Mutating a nanobody against a Mesorhizobium transcriptional repressor

Target, a transcriptional repressor from Mesorhizobium sp. VK22E: MIFRPTDEKPSSCSQKLTRNQRLVLEAIEQATRPIGAYDILKKLHSLGLRSPIQVYRATEKLIAYGTIHRVEKLNAFVPCSHLHPQGRHLTVLAVCDCCGKVMELHDGAMEKEINQLAGRANLTVTDSTLEVNVLCADCAGR

Starting nanobody: QVQLVESGGGLVQPGRSLRLSCAASGYTISGKSMAWYRQAPGKQRELVASIGRFNTTQYADSVKGRFTISRDNGKNTVYLQMNSLKPEDTAVYYCNVLFTAYWGQGTQVTVSS

Folding the sequences together gives this model.
């Protein structure tokens, strides 16, 4: 992850991704739904990614760069929307129990409360992610 | 605050073209996955097209070959070129930051003779 700054957009997509990292990121973006490592490998097999370890290494780095989120409930990945500069933000991942759609949410008030909670314990929040099980509007309206 | 504003909808005859625009403010689309959805009366909202940070695109089968999604990061705008329009393309078209709750208000496209 770029630690700077400026208006050069921290998520600048041209930052130093290896070929495998770029291919994995593109596969995650093209899926338009959460996609797991097995399906990523399947999509990229013809492009030379033959081993699950190659996918795991790439996703590990992409998570560290803040370009994707792991969705623990689905054992899958989504692109990060980068709604805020890194650091003091809370990422909320709403996961629909019915259809598996994922939505990234942000709320400054919740973020402030989490920072205050950590501060009372003499901790500084560097990043936070919350998964919430939901029923999406499409599924609720069926 | 994040705003997405669609424009370019209208009433057209079958076989004609329209170009939709989605201008974003309060959110930088460079490096992001953007999408167009549509919702016809009485139907669920469906994904039409998406574009990733490397301009890799995906399309619903029903529009493949007729619609083209593109972006201009300098103008912070996403486009949907809709060619060979059919009556079944009639819907409200929405711009979305993929995987977020950020939606435009929609623009109506009506294809009828």

Numbering is sequential along each chain, without an antibody scheme. All structures and outcomes here are a model's predictions, unverified by measurement.

The binder's CDR2 initially lies against a target helix bearing Arg22, Leu25, Glu26, Glu29 and Gln30. CDR3 meets the following loop at Thr32 and Arg33, and strands at Val78, Pro79 and Val102 to Glu104. CDR1 reaches the target's Ser81 to Leu83 loop. Each trial mutates the parent, the best design so far.

1. Y27R and S33M change CDR1. Tyr27 hydrogen-bonds to the target's Ser81 backbone and rests on Leu83, while Ser33 grazes target Glu29 and Pro79. The pair is predicted to reduce affinity. Arg27 bonds to the Leu83 backbone instead, and Met33 settles against Glu29 and Pro79. Ordering two long, flexible side chains may cost more than these contacts return, though neither mutation is isolated.

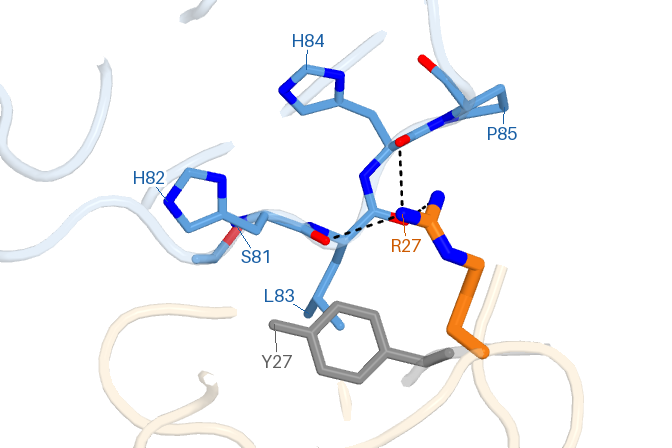
Y27R beside target Ser81 to Pro85, with the old side chain gray, the new one orange and target residues blue. Here and below, any dashes link polar atoms that lie close in one sampled model; the text goes by what most predictions agree on, which may be fewer bonds.

2. F99W enlarges CDR3's Phe99, which sits among target Thr32, Arg33, Val78, Pro79 and Val102 and forms a backbone hydrogen bond with Glu104. Predicted affinity decreases relative to the parent. Trp99 keeps all these partners and adds Pro34, so the contacts do not explain the loss. The larger ring may strain a pocket already filled.

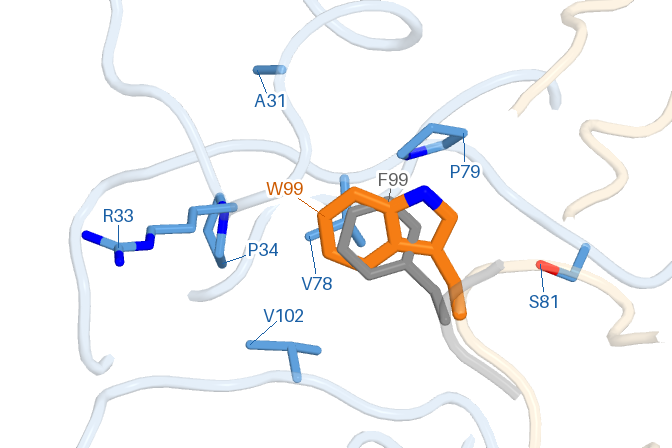
F99W among target Arg33, Pro34, Val78, Pro79 and Val102.

3. T56R and Q58W replace two CDR2 residues that lean on target Gln30. Introduce both and modelled binding declines. Arg56 forms a salt bridge with target Glu26 and Trp58 lies on target Thr32, which the binder's Leu98 no longer touches. An exposed salt bridge often gains little, and the tryptophan may simply displace an existing contact.

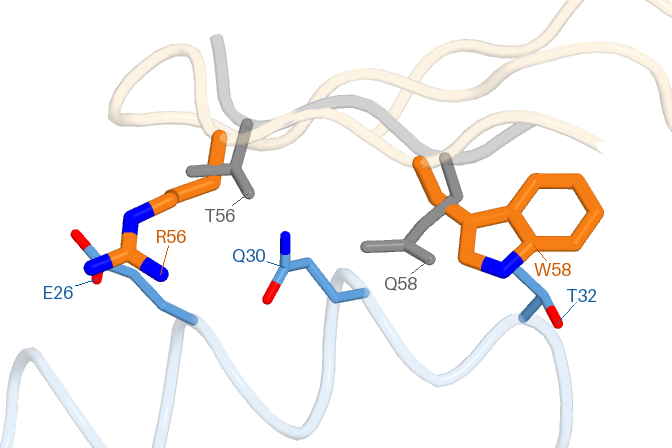
T56R and Q58W with target Glu26, Gln30 and Thr32.

4. K32N and T56L alter CDR1's Lys32, which contacts target Ser81 and His82, and Thr56, next to target Gln30. The variant is roughly affinity-neutral in the model. Asn32 hydrogen-bonds to His82 but leaves Ser81, and Leu56 moves onto target Glu26. These look like even exchanges, although opposing effects could cancel.

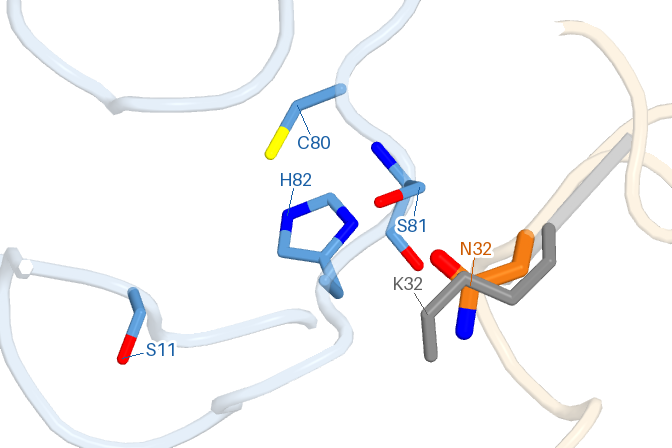
K32N near target Ser81 and His82.

5. F54L and L98H change CDR2's Phe54, lying on target Arg22, Leu25 and Glu26, and CDR3's Leu98, lying on target Thr32. Predicted affinity is approximately maintained. Leu54 retains Arg22 and Leu25, but His98 leaves Thr32 and only brushes target Glu29 and Ser81. The binder's Arg53 also loses its salt bridge to Glu29. The pair alone cannot reveal each mutation's share.

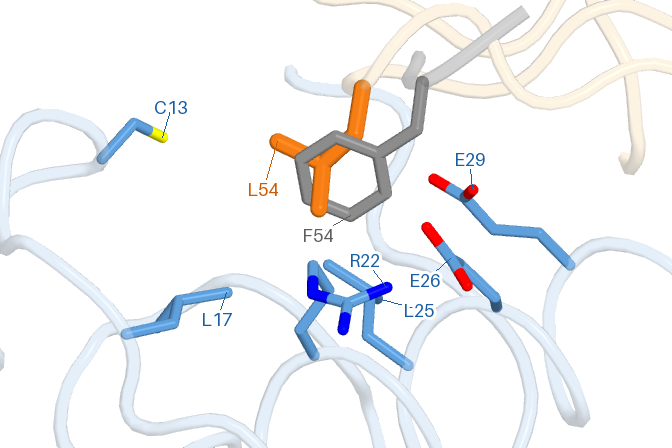
F54L against target Leu17, Arg22, Leu25, Glu26 and Glu29.

6. F54L now comes alone, again replacing the ring on target Arg22, Leu25 and Glu26. The result is a predicted improvement in binding, and this variant becomes the parent. Leu54 keeps all three partners, reaches target Leu17 and makes a backbone hydrogen bond to target Glu29. A branched aliphatic side chain probably fits this helix face better than a flat ring. The Arg53 salt bridge again disappears, so it seems dispensable. By comparison, L98H appears to cancel the gain in trial 5.

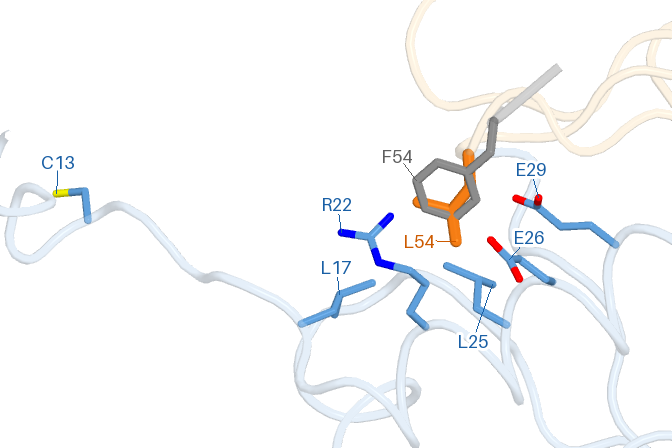
F54L as a single mutation, with target Leu17, Arg22, Leu25, Glu26 and Glu29.

7. R53S and A101P come together. In CDR2, Arg53 touches target Thr67 and bonds through its backbone to Glu29; in CDR3, Ala101 hardly reaches target Met103. The pair is predicted to enhance affinity and is carried forward. Ser53 keeps the backbone bond and adds a side-chain bond to Glu29, which the binder's Ser33 now also engages. Pro101 nestles against target Met103 and Leu105. A short hydroxyl donor plausibly suits the carboxylate, while proline adds nonpolar contact and may stiffen CDR3. Neither mutation can take the credit alone.

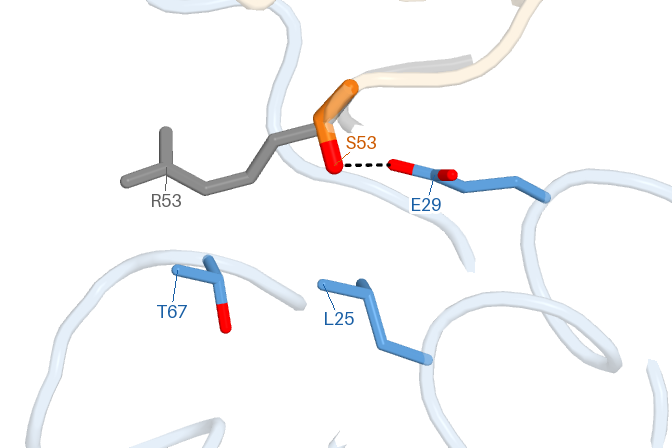
R53S with target Leu25, Glu29 and Thr67.

8. G52T and F99W alter CDR2's Gly52, in faint contact with target Glu29, and Phe99, in the pocket lined by target Thr32, Arg33, Val78 and Pro79. Computed affinity decreases against the new parent. Thr52 touches Glu29 and hydrogen-bonds to target Glu26, Trp99 trades Thr32 for Pro34, and the binder shifts position. Added bulk may force this shift, but F99W is already unfavorable in trial 2, leaving the share of G52T uncertain.

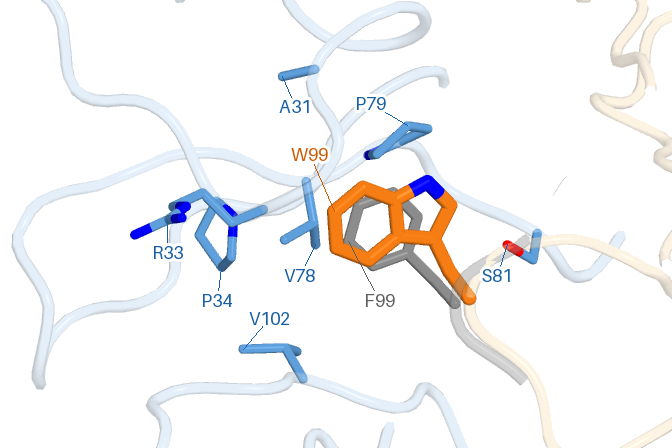
F99W with target Arg33, Pro34, Val78 and Pro79.

9. S33V and L98M replace Ser33, hydrogen-bonded to target Glu29, and Leu98, resting on target Thr32. Introduce the two and predicted binding improves, giving the next parent. Val33 gives up the hydrogen bond and fits against Glu29 and target Pro79. Met98 keeps Thr32 and gains a backbone bond to target Ser81. Better filling of the space between the target's helix and strand is a likely reason, though the contributions are not separated.

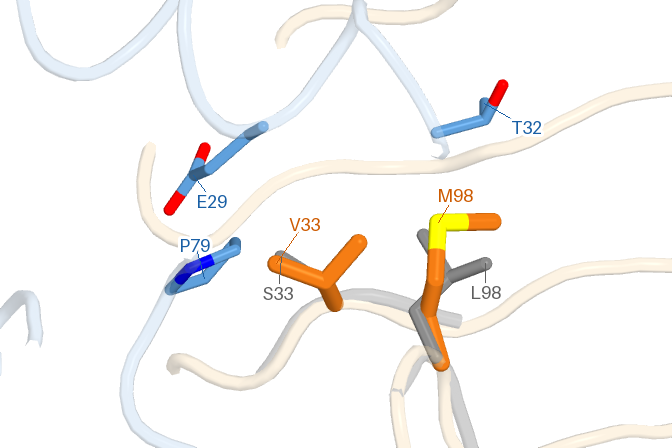
L98M and S33V with target Glu29, Thr32 and Pro79.

10. V33N puts an amide in place of the valine touching target Glu29 and Pro79. The change is predicted to be about affinity-neutral, and Val33 stays. Asn33 loses Pro79 but hydrogen-bonds to the Glu29 backbone. A compact residue here can apparently contribute through either polar or nonpolar contact.

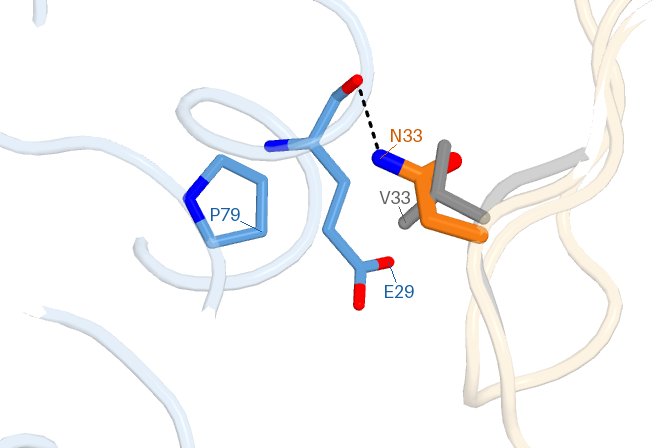
V33N beside target Glu29 and Pro79.

11. T100W enlarges CDR3's Thr100, which only skims target Ser81, Met103 and Glu104. Modelled affinity decreases. Trp100 rests on target Leu83, and the binder's Met98 loses its backbone bond to Ser81. The bulky ring may disturb the way CDR3 sits on the target.

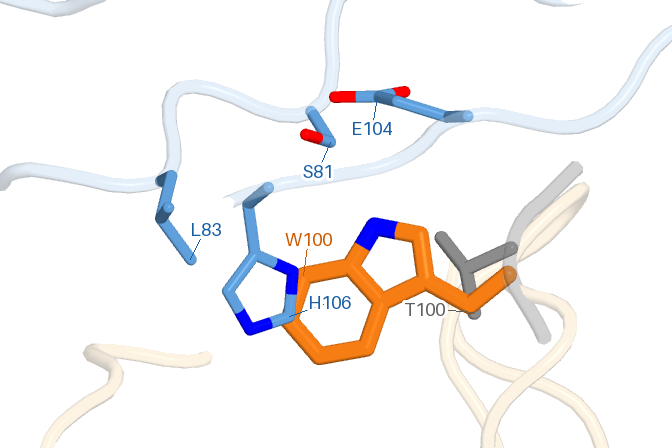
T100W near target Ser81, Leu83, Glu104 and His106.

12. S30G and F99R change CDR1's Ser30, which has no persistent target contact, and Phe99, held by target Thr32, Arg33, Val78 and Pro79. What follows is a predicted decline in binding. Gly30 remains uninvolved. Arg99 bonds to the target's Ala31 backbone and keeps Val78, Pro79 and the Glu104 backbone bond, but loses Thr32 and Arg33; the binder's Met98 also leaves Thr32. A positive charge in a largely nonpolar pocket beside Arg33 is the likelier cause, although glycine could loosen CDR1.

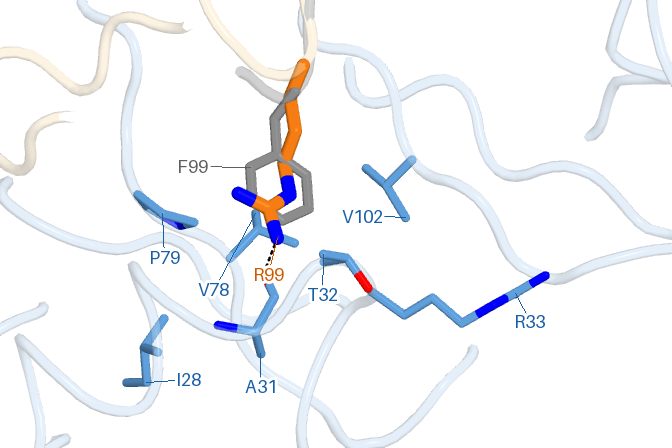
F99R among target Ala31, Thr32, Arg33, Val78 and Pro79.

13. Y27I removes the tyrosine that hydrogen-bonds to the target's Ser81 backbone. The variant is computed to be roughly affinity-neutral, and the parent stands. Ile27 just grazes target Leu83, and Met98's backbone bond to Ser81 also goes. Neither bond seems essential, which suggests that losing the Met98 bond does not by itself explain trial 11.

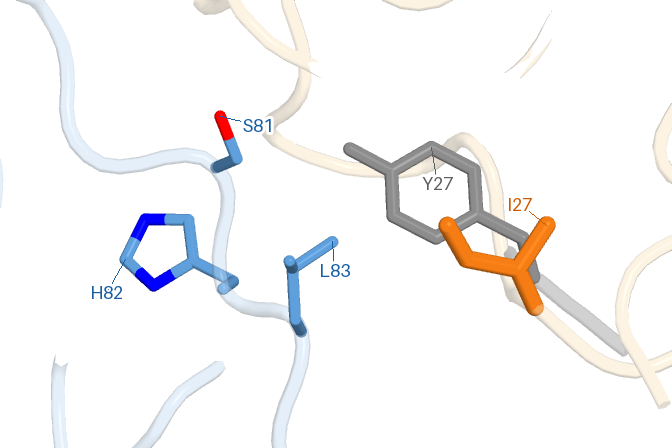
Y27I beside target Ser81, His82 and Leu83.

14. V33W and G52Y place large rings at Val33, against target Glu29 and Pro79, and at Gly52, close to Glu29. Predicted affinity decreases sharply. The model finds no reliable binding arrangement, so new contacts cannot be assigned. Either ring, or both, may collide with the target helix.

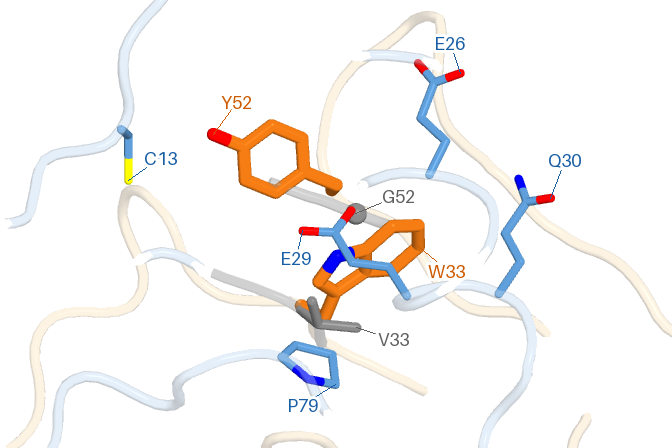
V33W and G52Y laid onto the parent's pose, with target Glu26, Glu29, Gln30 and Pro79.

15. G52V alone adds a branched side chain where Gly52 lightly meets target Glu29. Introduce it and predicted binding declines steeply, again without a dependable bound structure. There may be too little room here, or CDR2 may need a backbone shape that favors glycine. Either fits the losses in trials 8 and 14, although the similarly sized threonine still permits a shifted pose.

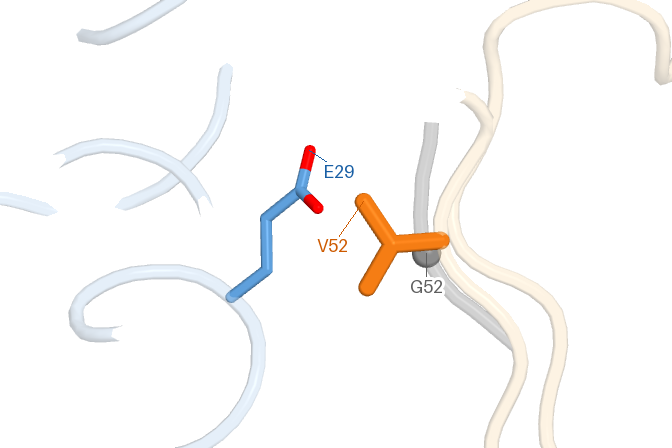
G52V laid onto the parent's pose, next to target Glu29.

The best design comes from trial 9 and carries S33V, R53S, F54L, L98M and A101P. Its modelled interface is confident, and it is predicted to bind far better than the starting nanobody.

Final sequence: QVQLVESGGGLVQPGRSLRLSCAASGYTISGKVMAWYRQAPGKQRELVASIGSLNTTQYADSVKGRFTISRDNGKNTVYLQMNSLKPEDTAVYYCNVMFTPYWGQGTQVTVSS

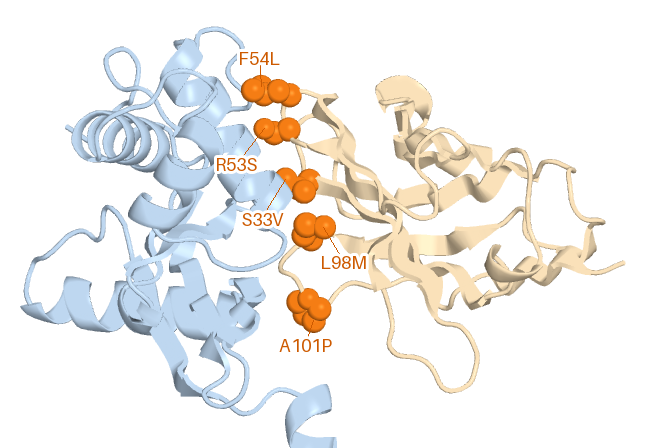
The final complex, with the target pale blue, the binder pale orange and side chains that differ from the start as orange spheres.

Against the target helix, the predictions favor a compact CDR2: glycine at 52, leucine at 54 on target Arg22 and Leu25, and, less certainly, serine at 53 bonding to target Glu29. The binder's Thr56 and Gln58 add hydrogen bonds to target Glu26 and the Gln30 backbone. Binder position 33 accepts valine or asparagine, and position 27 tyrosine or isoleucine.

In CDR3, they favor phenylalanine at 99, filling the pocket of target Thr32, Arg33, Val78 and Pro79 while its backbone pairs with Glu104. Nonpolar neighbors complete the interface, with Met98 on target Thr32 and Pro101 on target Met103 and Leu105, though each is tested only in a pair. The predictions argue against added bulk at 52, tryptophan at 99 or 100, and probably arginine at 99 or histidine at 98. Side chains that fit the available space fare better in the model than larger ones that merely add contacts.